Mutations in a minibinder designed against a DUF6894 domain-containing protein

The target is a DUF6894 domain-containing protein from Sphingomonadales.

Target sequence: MERYFFNLAGAIVDPDDKGMELLNLSDARIMAARHAGEYLRDRPEVAWLSNEFRIEVTNADGLVLFTFIAFGVDAPAGQGT

Starting binder sequence: SKKKKSYLFFLLSNKPSNGLFDPDFDVENATLTAIVIDNDDPDNFKVVVFSLSDLLYLKKKFKGMTLKEAAKTDEFLDFVDKKADQ

In silico complex, binder last:
């Protein structure tokens, strides 16, 4: 068990001051995806802003363990039709 | 005009860098996934999980670009489409 902090650090900036106790890094990666999915479900427009949707997951010492980035792109073919 | 496809990209990386295809981007510890959505048939989307060799190829081809910059190019999206059709 370790505490992971899911910090929004892209289009939305919102540091996580609470964190979450999870079994391991693999569970933290899944949780980051779930957080991203919940956020994008509620606010889908953030995937299309100029800044990416970004979660920086840190440990209690503030070390960045991994980042999760998400964004949408529409095909350029919309210009060719 | 209507857009024919939409792509959602998800990148998990152990670096805080904004540059996906910088020389120091660690492809061995990254996971890139794309969801390719045909806007005429959105319930039938395709999922692409890029291999290490795919990421090495993209890093070389799109050197100096972020993922978001590269994803706006026809070359990148053609590559994604080809992977989705395999």

All structures and binding outcomes described here are computed predictions, not experimental measurements.

The first variant, Y7L, is a poorer predicted binder than the starting design, which remains the baseline. Tyr7, in the binder's first strand, makes a backbone hydrogen bond with target Val73 and packs against target Ala75. Leucine keeps the bond but not the packing, and binder Lys68 loses a hydrogen bond to the backbone of target Leu49. Whether these changes cause the loss is uncertain.

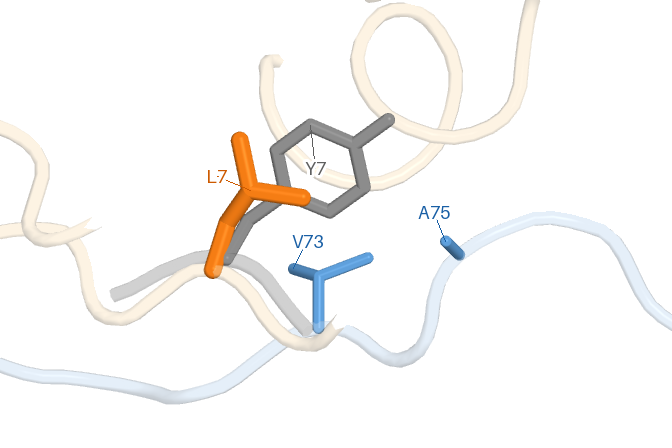
Y7L beside target Val73 and Ala75, with the old side chain in gray, the new one in orange and target residues in blue. Dashes in these pictures mark polar contacts in a single prediction; the text goes by what most predictions agree on, which may be fewer bonds.

L8F+N14L gives a predicted loss. Binder Leu8, on the first strand, rests against target Trp48, while Asn14, in the following loop, only grazes target Leu65 and Phe66. The variant cannot be placed reliably on the target, so its contacts are unknown. The bulkier phenylalanine may fit badly, but either mutation could be responsible.

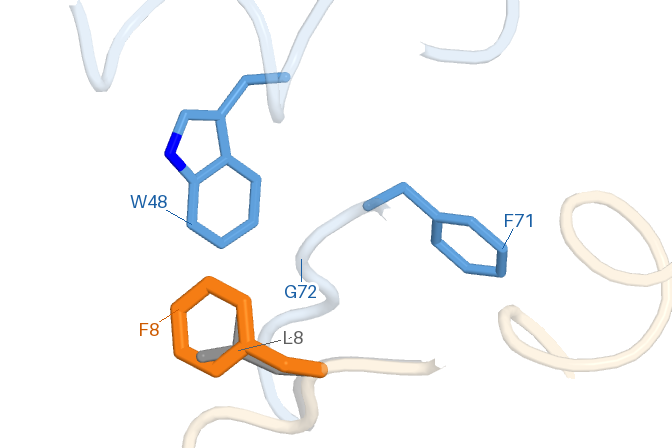
L8F with target Trp48, Phe71 and Gly72.

L12M makes a better predicted binder and becomes the baseline. Leu12, on the same strand, packs against target Arg29 and Phe66. Methionine keeps both and also reaches target Phe68, probably because its longer, unbranched chain can settle between the aromatic rings. The gain comes even though binder Pro16 loses its backbone hydrogen bond to target Arg54.

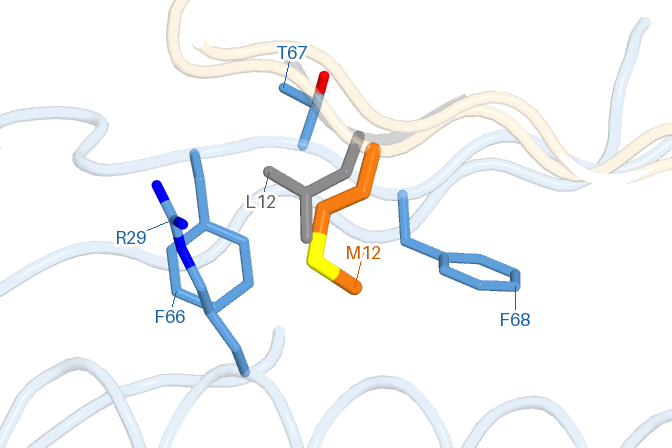
L12M with target Arg29, Phe66, Thr67 and Phe68.

With F10L+L11Q, the predicted loss is large. Binder Phe10 lies against target Phe68 and Ala70, whereas leucine meets only Phe68. Next along the strand, Gln11 preserves the backbone hydrogen bond to target Ile69 but gives up Leu11's packing on that residue. A polar amide is plausibly a poor partner for isoleucine, although the two mutations are not separated.

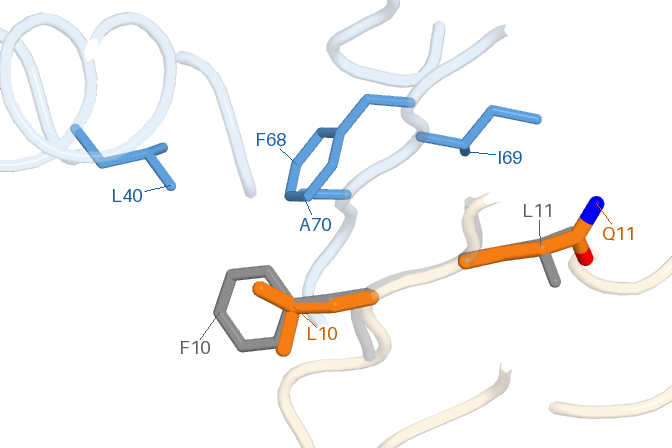
F10L and L11Q with target Leu40, Phe68, Ile69 and Ala70.

Y7H+K68Y leaves predicted binding about the same, and the baseline is retained. Binder His7 keeps the backbone bond to target Val73 without packing on Ala75. In the binder's second helix, Lys68 packs on target Phe71 and hydrogen-bonds to the backbones of target Leu49 and Ser50. Tyrosine preserves the Phe71 and Ser50 contacts. The mutations could be individually neutral here or could offset each other.

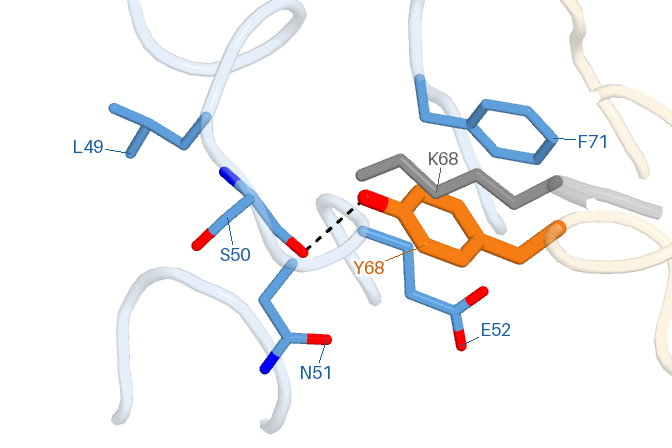
K68Y with target Leu49, Ser50, Asn51, Glu52 and Phe71.

K15E+L67G is a poorer predicted binder. In the binder's loop, Lys15 hardly reaches target Thr67, whereas Glu15 makes a backbone hydrogen bond to it, and Pro16 regains its bond to target Arg54. In the second helix, however, glycine all but removes Leu67's contact with target Phe71. Lost packing, together with glycine's tendency to destabilize helices, may outweigh the added bonds.

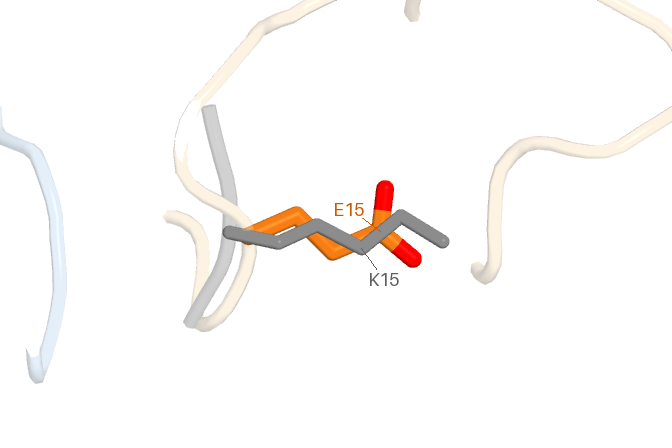
K15E, with no target residue near enough to be drawn.

A large predicted loss follows from M12I+L67M. Of Met12's partners on the target, Arg29, Phe66 and Phe68, isoleucine retains only Phe68, suggesting that a short, branched side chain cannot span this site. Binder Met67 still packs on target Phe71, but binder Ala71 no longer does. Both the strand and the helix thus lose contacts, and either could matter.

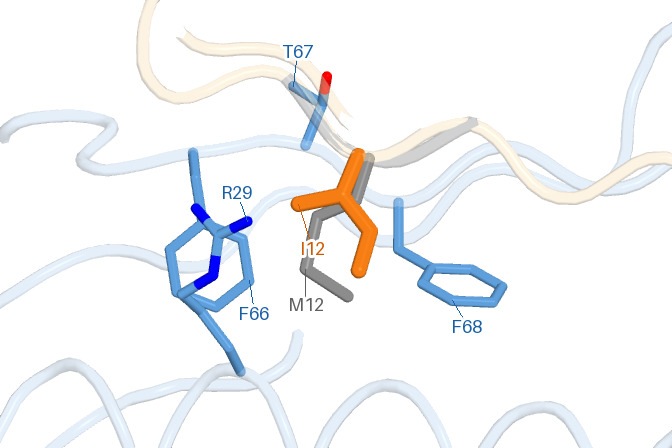
M12I with target Arg29, Phe66, Thr67 and Phe68.

N14Q+A71P is a much poorer predicted binder. Binder Asn14 brushes target Leu65 and Phe66, while glutamine finds no stable partner. Proline, like the alanine it replaces in the second helix, packs on target Phe71, but binder Lys68 loses its contact with that ring. Proline lacks a backbone NH and may distort the helix, though its effect is not isolated.

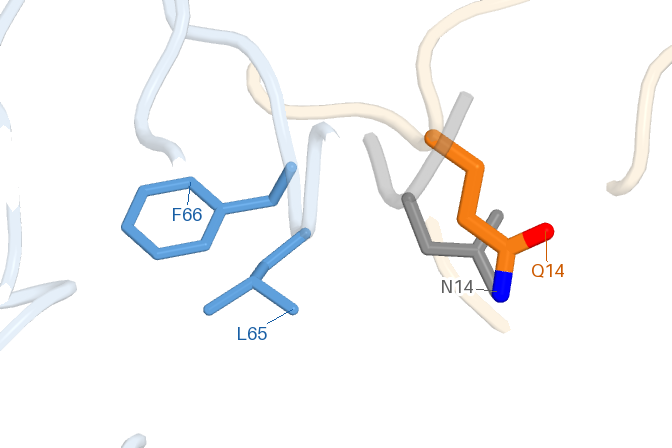
N14Q with target Leu65 and Phe66.

F10M+D24G yields a predicted gain, and both mutations join L12M in the baseline. Binder Met10 keeps Phe10's contact with target Phe68 but not that with Ala70, and binder Tyr7 stops packing on target Ala75. Binder position 24, in a loop, has no lasting target contact as either aspartate or glycine. These contacts do not explain the gain, which could reflect methionine's adaptable fit or a more relaxed loop.

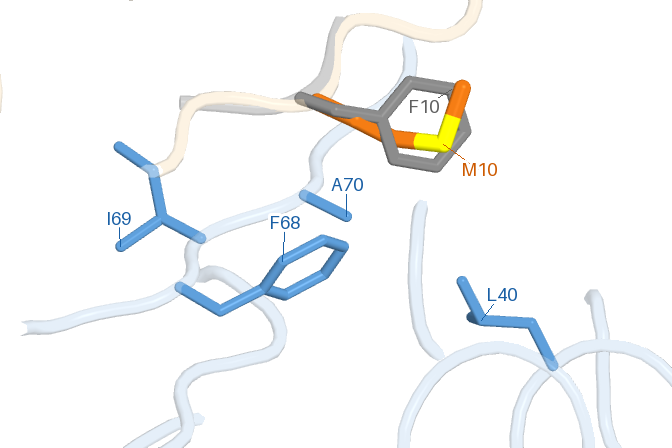
F10M with target Leu40, Phe68, Ile69 and Ala70.

M10N+L11V produces a large predicted loss. In the baseline, binder Met10 packs on target Phe68, and binder Leu11 both packs on target Ile69 and pairs with its backbone. The variant has no dependable binding geometry. Making one side chain polar and shortening the next probably leaves too little hydrophobic surface in the middle of the strand.

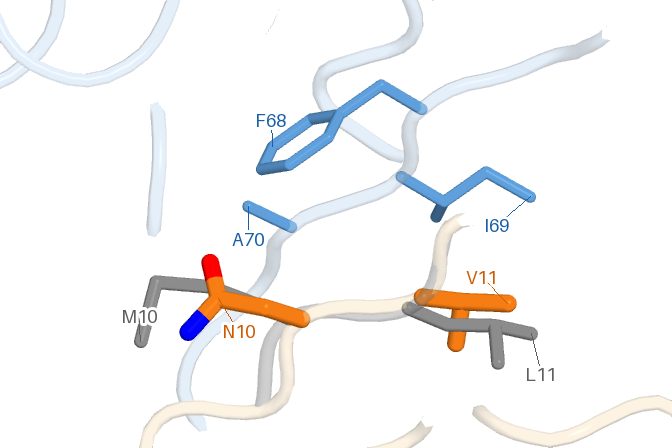
M10N and L11V with target Phe68, Ile69 and Ala70.

K5S+K68M is a poorer predicted binder. Near the start of the binder's strand, Ser5 keeps Lys5's backbone bond to target Ala75, and Ser6 gains packing on target Trp48. Binder Met68 packs on target Glu52 and Phe71 but cannot make Lys68's hydrogen bond to the Ser50 backbone. That bond may contribute, as may the positive charges removed, since the target is acidic overall.

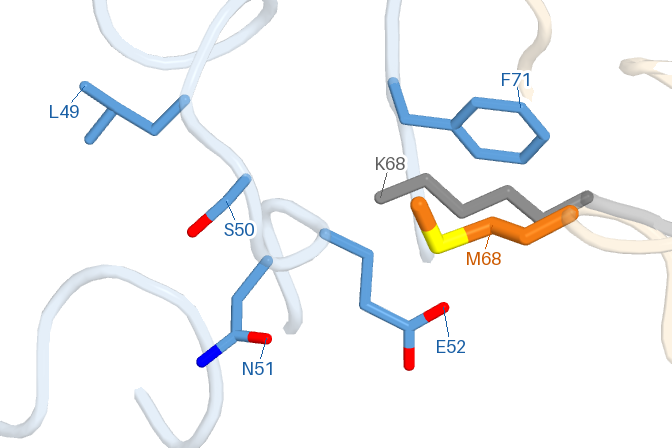
K68M with target Leu49, Ser50, Asn51, Glu52 and Phe71.

For L67S+D74T, the result is a large predicted loss. Binder Ser67 still contacts target Phe71, and binder Lys68 regains its bond to the backbone of target Leu49. Binder position 74, in the third helix, makes no consistent target contact before or after. The contacts offer no clear explanation, although serine gives the ring far less nonpolar surface than leucine, and either mutation might weaken the binder's fold.

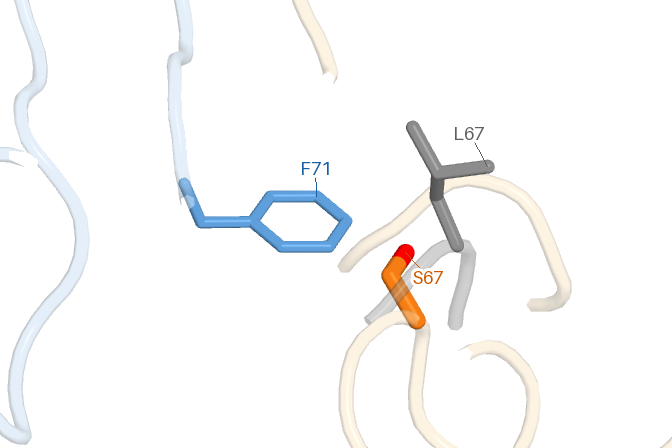
L67S with target Phe71.

N14Q+K68A is a far poorer predicted binder. In this baseline, binder Asn14 hydrogen-bonds to target Arg29, whereas the longer glutamine only skims Arg29, Leu65 and Phe66. Binder Ala68 keeps contact with target Phe71 but loses the bond to Ser50. New packing of binder Ser6 on target Trp48 and binder Met12 on target Ala33 apparently fails to compensate.

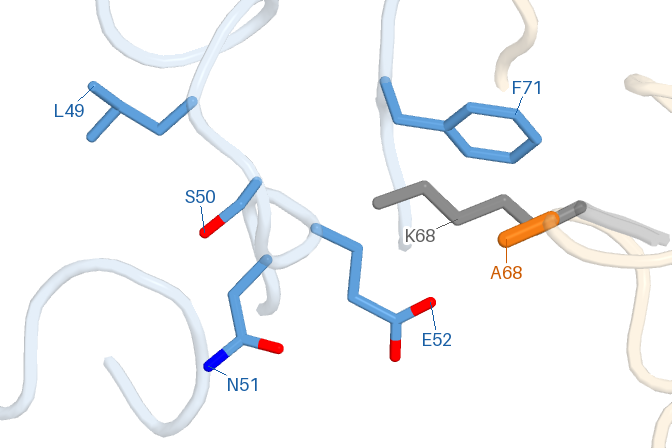
K68A with target Leu49, Ser50, Asn51, Glu52 and Phe71.

L8V+D74F results in a predicted loss. Binder Leu8 packs on target Phe71 in this baseline, while valine makes only glancing contact with target Trp48, Phe71 and Gly72. Replacing binder Asp74 with phenylalanine adds a marginal contact with target Pro76, and binder Met10 gains packing on target Ala70. Valine may be too short for its site, though the new aromatic ring could also carry a cost.

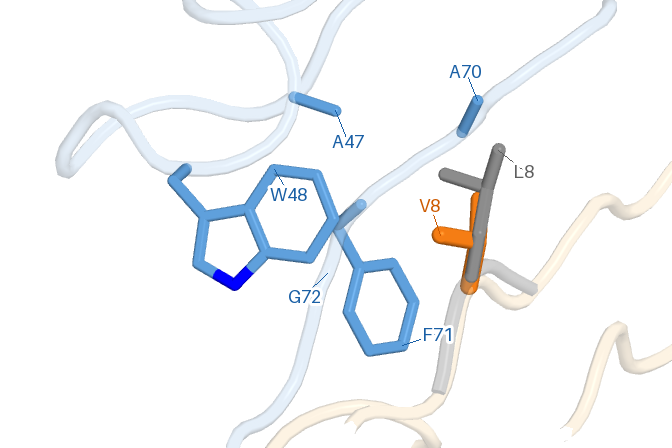
L8V with target Ala47, Trp48, Ala70, Phe71 and Gly72.

K68T+L77Y brings a large predicted loss. Binder Leu77, in the third helix, scarcely meets target Val73 and Ala75, whereas tyrosine packs on both and on Pro76 and hydrogen-bonds to the backbone of target Asp74. Binder Ser6 and Tyr7 also gain packing on target Trp48 and Ala75, respectively. Binder Thr68, however, loses both Ser50 and Phe71 on the target, suggesting that these contacts matter more than the additions.

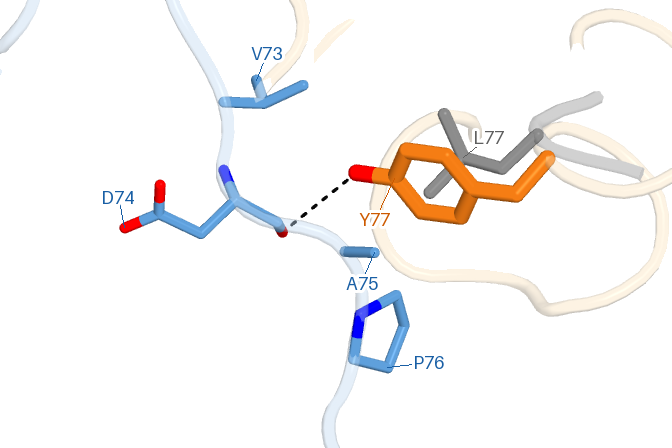
L77Y with target Val73, Asp74, Ala75 and Pro76.

K68Y alone makes a much poorer predicted binder. Like lysine, binder Tyr68 packs on target Phe71 and hydrogen-bonds to the Ser50 backbone, so the contacts do not account for the loss. Lysine's flexibility, or its charge near target Glu52, may be important. The same mutation had little net effect alongside Y7H on an earlier baseline, so its cost seems to depend on context.

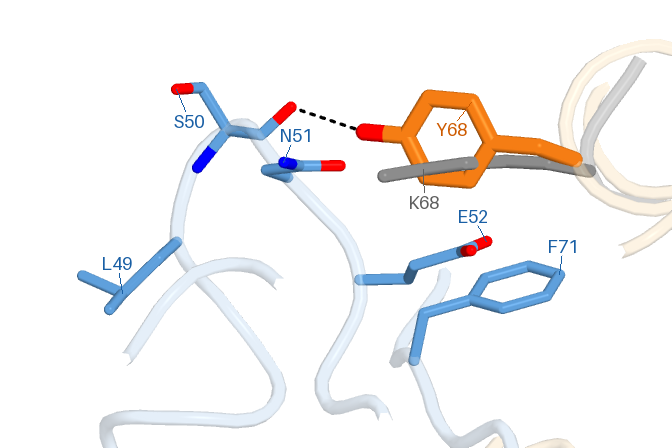
K68Y with target Leu49, Ser50, Asn51, Glu52 and Phe71.

K2S+D74P causes no clear change in predicted binding and is not carried forward. Lys2, at the binder's N terminus, packs on target Ala77, while serine only brushes target Pro76 and Ala77. Binder Pro74 comes lightly against target Gln79, where aspartate had no stable contact. Both positions are peripheral, which may explain the tolerance.

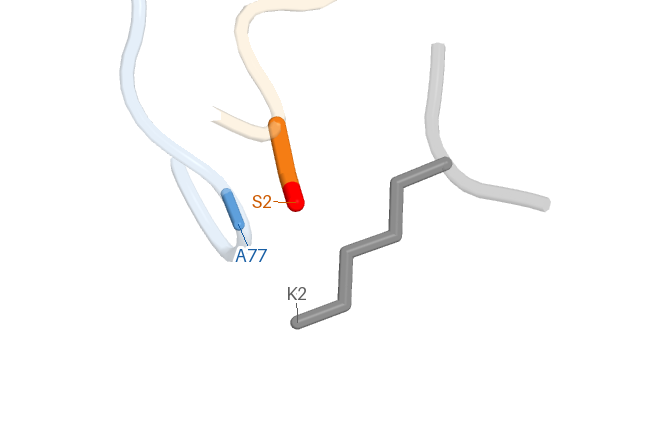
K2S with target Ala77, the old binder superimposed on the new pose.

L8Q gives a large predicted loss. Binder Leu8 packs on target Phe71, and with glutamine in its place the complex can no longer be modelled with confidence. This single mutation isolates position 8, and suggests that a polar amide is poorly suited to the hydrophobic surface around target Trp48 and Phe71.

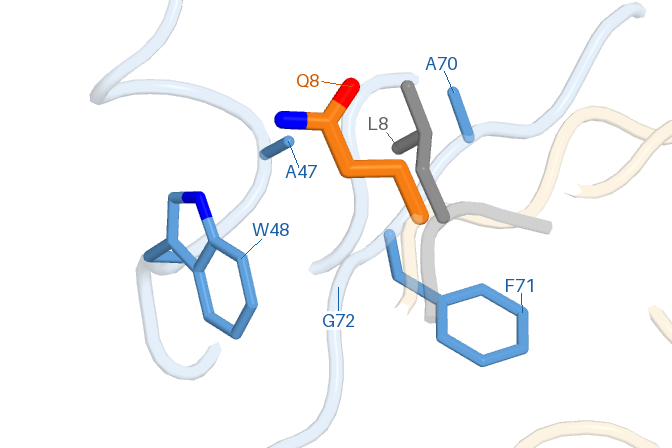
L8Q with target Ala47, Trp48, Ala70, Phe71 and Gly72.

K15E+P16E is a better predicted binder and becomes the baseline. In the binder's loop, Glu15 has no stable target contact, where lysine had a faint one with Thr67. Glu16 trades proline's packing on target Val64 for a salt bridge with target Arg54. This charge pairing is the likeliest source of the gain, although P16E is not tested alone.

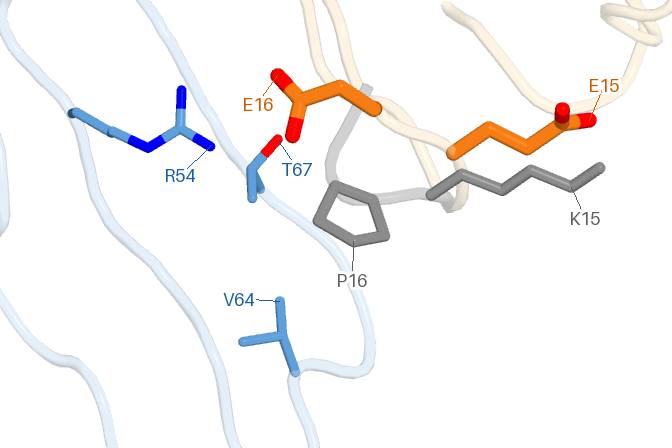
K15E and P16E with target Arg54, Val64 and Thr67.

This last variant is the best overall. It carries F10M+L12M+K15E+P16E+D24G and is a far better predicted binder than the starting design, with a confidently modelled interface.

Final binder sequence: SKKKKSYLFMLMSNEESNGLFDPGFDVENATLTAIVIDNDDPDNFKVVVFSLSDLLYLKKKFKGMTLKEAAKTDEFLDFVDKKADQ

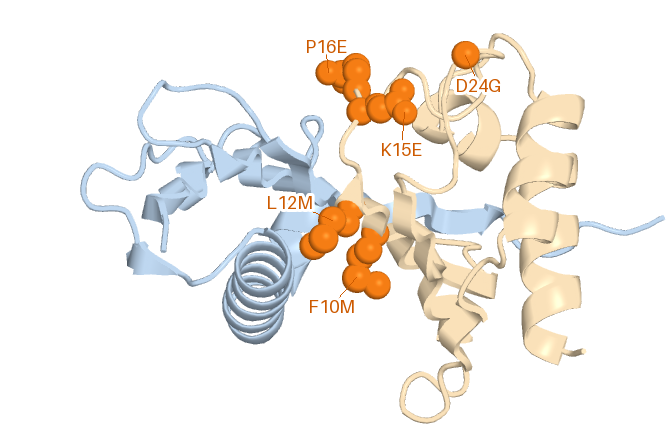
The final complex, with the target in pale blue, the binder in pale orange and side chains that differ from the start as orange spheres.

The predictions favor a binder strand that pairs, backbone to backbone, with the target's strand from Thr67 to Ala75 and covers it with hydrophobic side chains. Binder position 8 does best as leucine, near target Trp48 and Phe71. Phe9 lies on target Phe71 and Val73, and Leu11 on target Ile69. Methionine is preferred at position 12, where it spans target Arg29, Phe66 and Phe68. It also suits position 10 against Phe68, although that gain is shared with D24G.

Beyond the strand, the predictions favor polar partners for the target's arginines, with binder Asn14 at Arg29 and binder Glu16 at Arg54. In the second helix, they favor keeping binder Leu67, Lys68 and Ala71 against target Phe71, since no variant that alters them is a better predicted binder.

The changes to avoid, on these predictions, are polar residues at binder positions 8, 10 and 11, shorter branched residues at 8 and 12, glycine or serine at 67, proline at 71 and replacement of Lys68. Most of these rest on paired mutations, with only L8Q and K68Y tested singly. Extra contacts at the edge of the interface do not appear to make up for losses around target Phe71.